# Fitting a helical minibinder to an S4-like RNA binding protein

A flat protein surface poses a chemical problem: exposed aromatic rings offer no deep pocket to fill, and the charged groups around them are already well served by water. The S4-like RNA binding protein from Mycoplasmatota presented such a site to a 90-residue minibinder. All structures and binding outcomes here came from computed predictions, not measurements.

Target sequence: MELPIKTESIKISQVLKMCNIVETGGQSKMFLENNVVTINGKRTISKSSKARPGDFIWINDKEVIEIVEVY

Starting binder: SPEEERERRILEIAKKLSPRLRREIKELAEKMGAEVDPNSPEDIGRFLSSIASMSKKEQQKAIEAARELGYESLANFVRQLVERFGKENQ

The target displayed F56 and W58 on a strand, with the acidic E2, D61, E63 and E66 around them. The binder approached with helix 1, a loop, the start of helix 2 and helix 5. Each candidate was made from the incumbent, the best design so far, and compared with it.

## Helices 1 and 5 against the sheet

With K16->R in helix 1, the binder was predicted to bind about as strongly as before. Arginine kept the backbone hydrogen bond to the target's M1 but lost lysine's salt bridge to E63, which suggested that this ion pair contributed little. The starting design remained the incumbent.

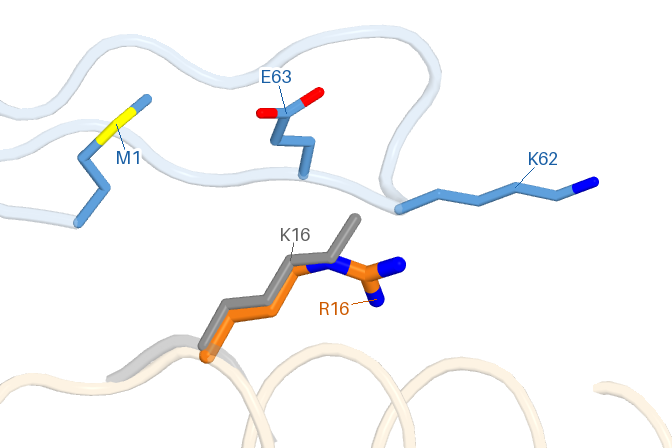
K16->R near the target's M1, K62 and E63, with the old side chain gray, the new one orange and target residues blue. These views use one predicted model apiece and draw its polar contacts as dashes; only those that persist from model to model count as bonds in the text.

The next candidate carried Q80->A in helix 5, and modelled binding rose sharply. Glutamine had hydrogen-bonded to the target's N40 and W58, whereas alanine simply rested against both. Elsewhere, the binder's R9 gained a salt bridge to the target's D61 and its E12 reached K62, while its K16 and S18 let go of M1 and E2. The small methyl group may have let the binder settle into a better position, outweighing the lost hydrogen bonds. This candidate became the incumbent.

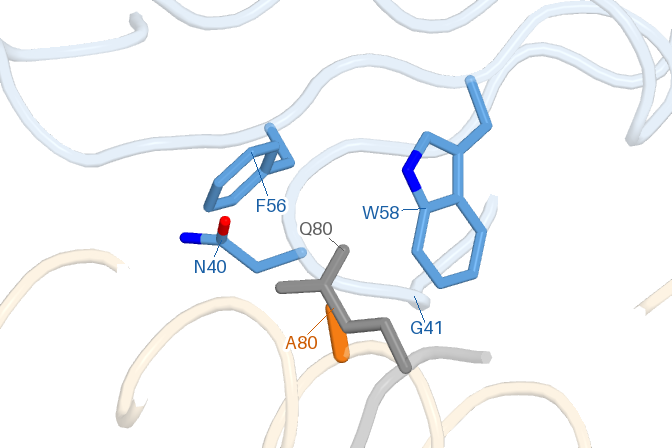
Q80->A beside the target's N40, G41, F56 and W58.

The E12->M variant's predicted engagement remained steady. Both side chains at this helix 1 position lay against the target's K62, so the negative charge appeared dispensable. E12 was retained.

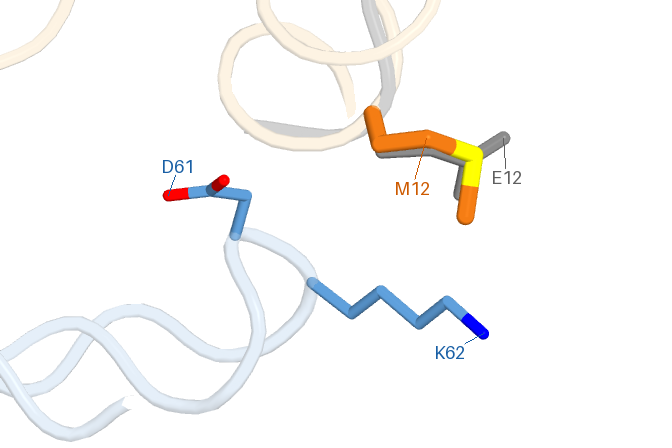
E12->M beside the target's D61 and K62.

Mutating helix 5 by E83->L weakened predicted binding. Leucine touched the target's G41 and K42 just as glutamate had, and the binder's S73 gained contact with F56. A carboxylate plausibly suited this exposed, lysine-bearing loop better than a hydrocarbon did, even without a salt bridge. E83 stayed.

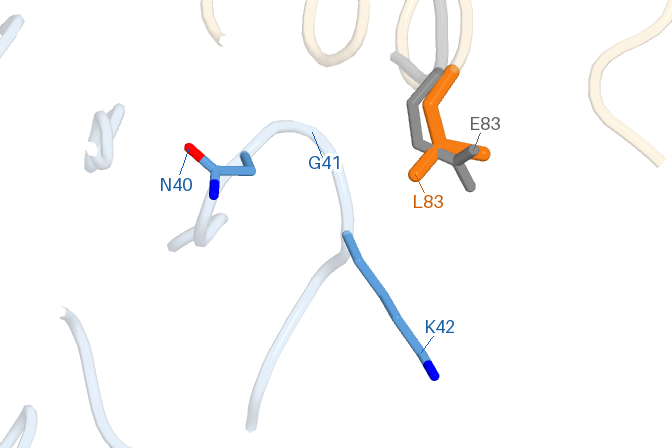
E83->L beside the target's N40, G41 and K42.

## Helix 5 over the target's F56

When F77->I was tried, binding dropped in the model. Isoleucine still reached the target's F56 and W58, and the binder's S73 gained a hydrogen bond to E66. A branched aliphatic group probably covered the rings less well than a flat phenyl group, and F77 was kept.

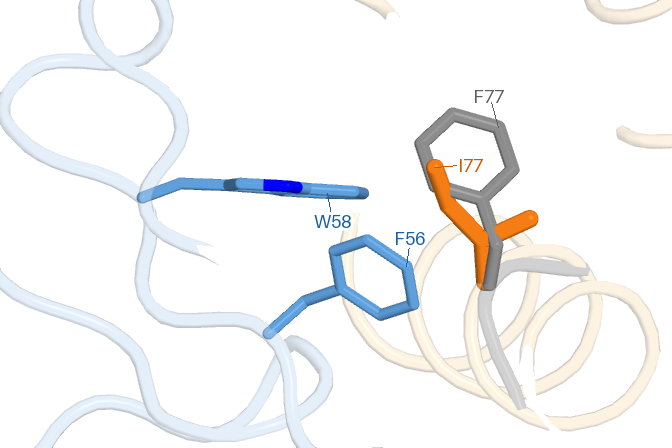
F77->I against the target's F56 and W58.

The N76->T variant's computed engagement intensified. In the incumbent, asparagine had hydrogen-bonded to the backbone of the target's G54 and leaned on F56. Threonine kept only the F56 contact, and its less polar, branched side chain may have been the better neighbor for that ring. This candidate became the incumbent.

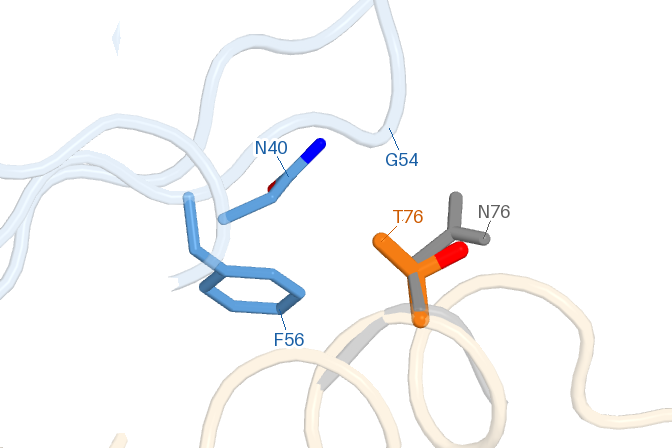
N76->T near the target's N40, G54 and F56.

With T76->I, the binder was expected to bind about as strongly. Isoleucine held the contact with the target's F56 and extended to G54. Apparently threonine's hydroxyl was not essential and extra hydrocarbon added little. T76 remained.

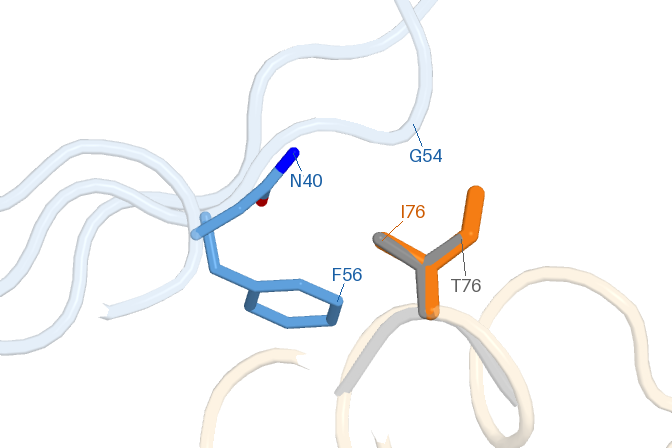
T76->I near the target's N40, G54 and F56.

## Around the target's W58

The candidate I13->R, in helix 1, showed a steep fall in modelled binding. Isoleucine had nestled against the target's W58, D61 and V64, but the variant could not be placed on the target with confidence. Burying a charge in this largely nonpolar spot was a likely cause, despite the acid nearby. I13 stayed.

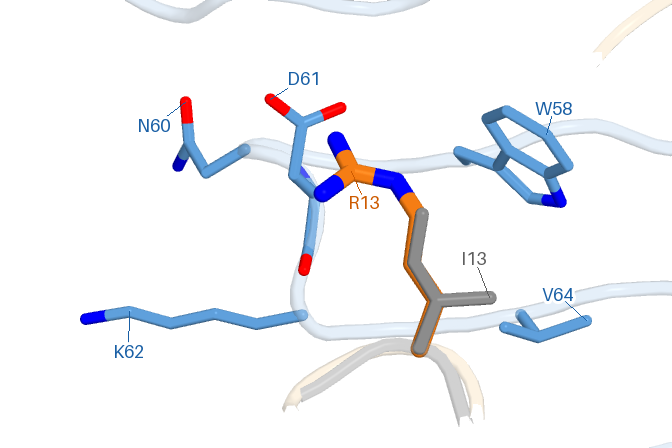
I13->R laid onto the incumbent's pose, near the target's W58, N60, D61, K62 and V64.

The R84->S variant's predicted engagement faded greatly. From helix 5, arginine had stretched along the target's G41 and W58 and formed a salt bridge with D61. Serine touched only W58, and a new contact between the binder's K16 and the target's K62 did not compensate. Reach, charge or both could have mattered, and R84 was retained.

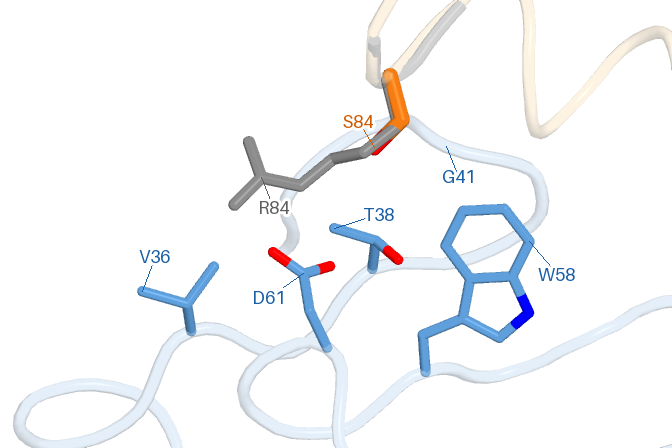
R84->S near the target's V36, T38, G41, W58 and D61.

With A80->V, the binder was predicted to bind less strongly. Valine still met the target's N40 and W58, but the binder's K16 and S18 regained contacts with M1 and E2, while its R9 and E83 lost packing against D61 and G41. This partial return to the starting arrangement suggested that extra bulk shifted the binder. A80 stayed.

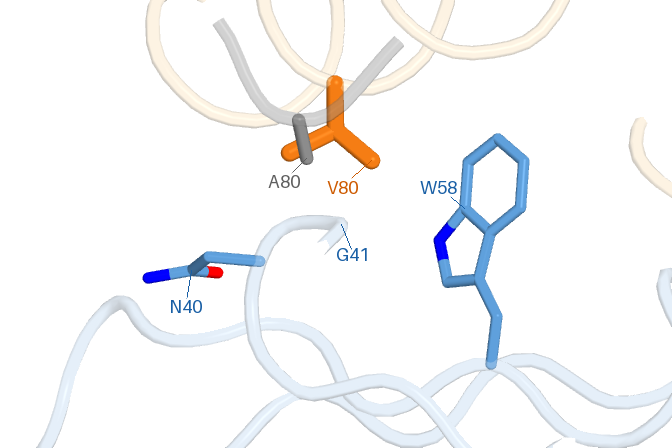
A80->V beside the target's N40, G41 and W58.

When L81->F was tried in helix 5, computed binding dropped heavily. Leucine had only grazed the target's W58, whereas phenylalanine pressed against it. The added contact did not explain the loss, though the larger ring may have crowded the interface or the binder's own core. L81 was kept.

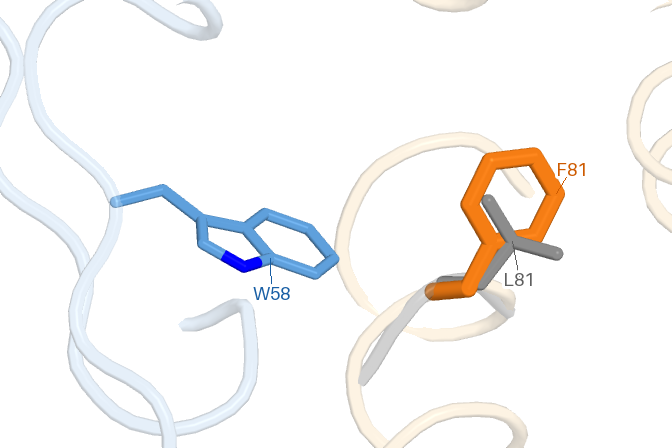
L81->F beside the target's W58.

## The acidic rim and the binder's loop

The S73->A variant's modelled engagement held steady. Either residue at this helix 5 position merely brushed the target's F56 and E66, so the hydroxyl seemed to matter little. The incumbent kept S73.

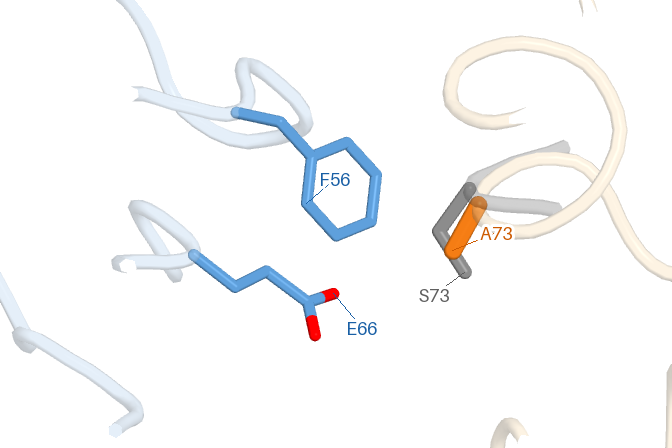
S73->A near the target's F56 and E66.

Mutation R84->Q made predicted binding much weaker. Glutamine preserved the packing on the target's G41 and W58 and hydrogen-bonded to T38 and D61. However, the salt bridge was gone, as was the contact between the binder's F85 and D61. Neutral hydrogen bonds appeared to be a poor substitute for the ion pair, and R84 remained.

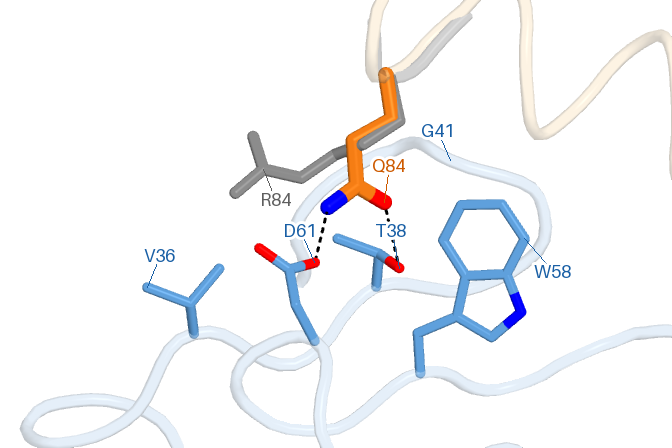
R84->Q near the target's V36, T38, G41, W58 and D61.

With L17->F in the loop after helix 1, modelled binding fell a long way. Leucine had lightly touched the target's V64, and phenylalanine made no lasting contact. So small a change in contacts hardly explained the result; the ring may have disturbed the loop's shape. L17 stayed.

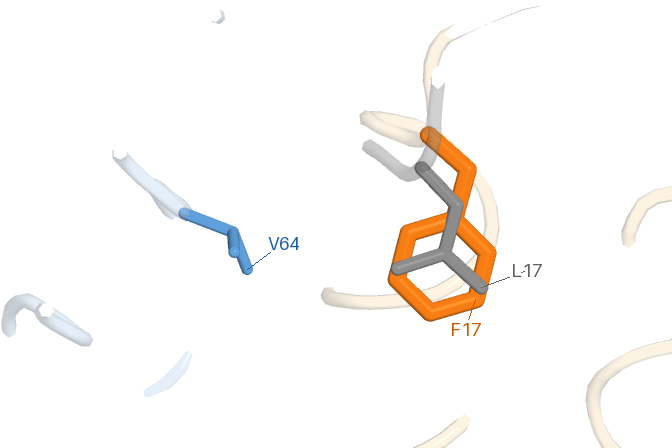
L17->F near the target's V64.

The R20->K variant's predicted engagement was essentially unchanged. From helix 2, arginine had formed salt bridges with the target's E2 and E66. Lysine held neither steadily, although the binder's S73 gained a hydrogen bond to E66. Those particular bridges therefore seemed optional, but R20 was retained.

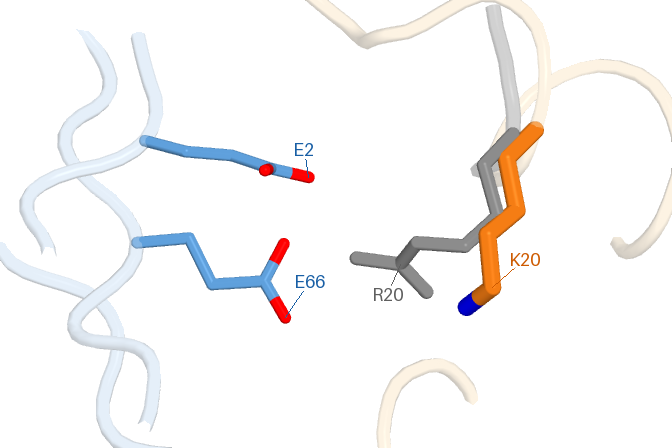
R20->K near the target's E2 and E66.

With R20->H, the binder was expected to bind far less strongly. Histidine also lost the bridges to the target's E2 and E66, so its own contacts did not distinguish it from lysine. Histidine is mostly uncharged at neutral pH, which suggested that positive charge near these acids helped even without fixed pairing. R20 stayed.

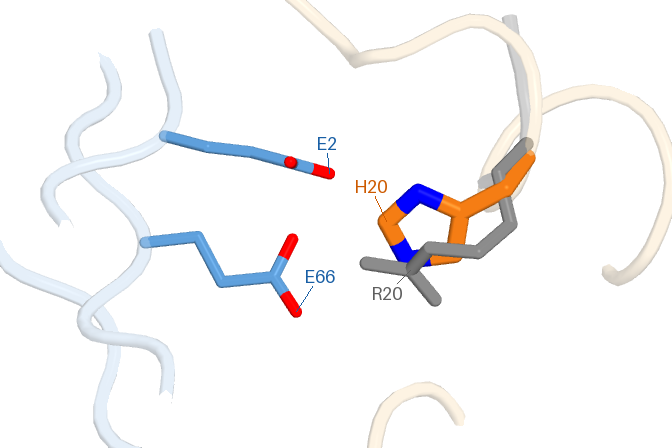
R20->H near the target's E2 and E66.

When S18->D was tried in the loop, computed binding dropped severely. Serine had sat at the edge of contact with the target's E2, and the variant had no reliably predicted binding position. Repulsion between neighboring carboxylates was a plausible reason. S18 was kept.

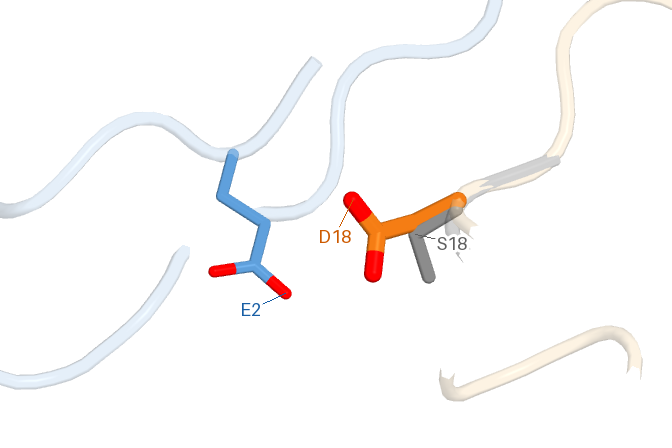
S18->D laid onto the incumbent's pose, near the target's E2.

## Helix 5 along the aromatic patch

The F77->Y variant's modelled engagement faded markedly. Tyrosine lay on the target's F56 and W58 as phenylalanine had, so the contacts gave no explanation. Its hydroxyl may have been buried without room or a partner. F77 remained.

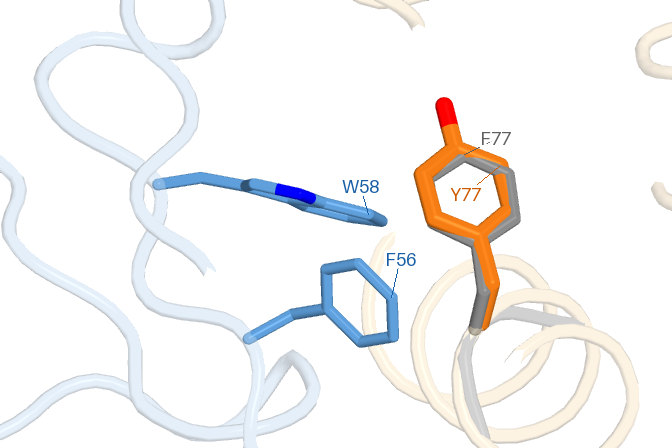
F77->Y against the target's F56 and W58.

With R84->M, the binder was predicted to bind much less strongly. Methionine packed against the target's T38 and W58 but lost G41 and the D61 salt bridge, and the binder's F85 also left D61. Serine, glutamine and methionine all lacked arginine's charge, making that the likeliest common cause. R84 stayed.

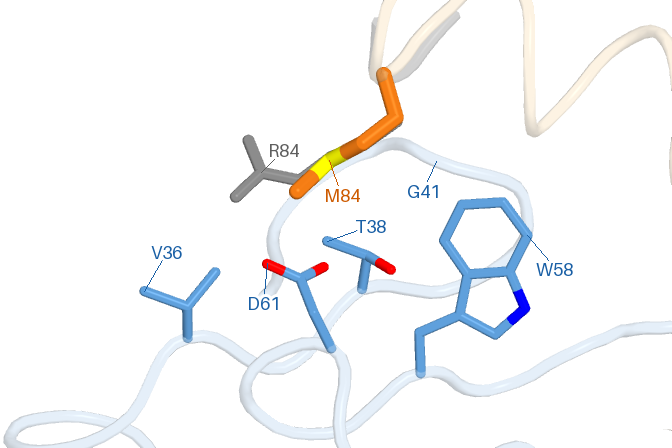
R84->M near the target's V36, T38, G41, W58 and D61.

## The assembled interface

The best design overall carried N76->T/Q80->A. It was predicted to bind far more strongly than the starting design, with a confidently modelled interface.

Final binder: SPEEERERRILEIAKKLSPRLRREIKELAEKMGAEVDPNSPEDIGRFLSSIASMSKKEQQKAIEAARELGYESLATFVRALVERFGKENQ

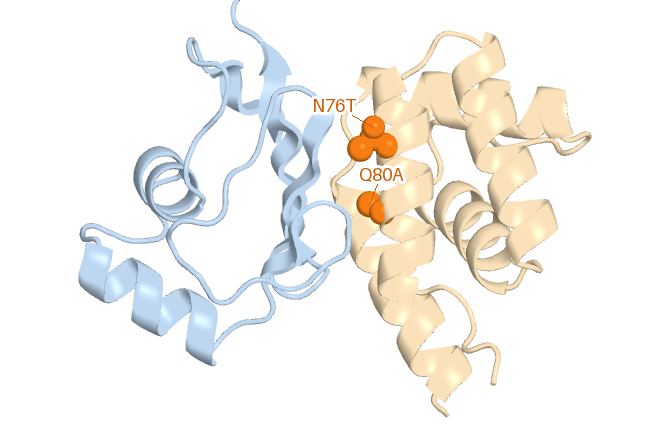
The final complex, with the target pale blue, the binder pale orange and side chains that differ from the start shown as orange spheres.

## What this target wants

The predictions favored a snug, nonpolar cover over the target's F56 and W58. On the binder, that meant isoleucine at 13, phenylalanine at 77, a side chain as small as alanine at 80, and threonine or isoleucine at 76. L21 and F85 also touched these rings but were not tested.

Around the rim, the predictions favored arginine at binder position 84, paired with the target's D61, along with arginine or lysine at 20 and glutamate over leucine at 83. Binder positions 12, 16 and 73 tolerated the substitutions tried.

The changes to avoid in the binder, by these predictions, were arginine at 13, an acid at 18, loss of positive charge at 20 or 84, isoleucine or tyrosine at 77, and added bulk at 17, 80 or 81. Over the aromatic patch, a close fit appeared to matter more than hydrogen bonds.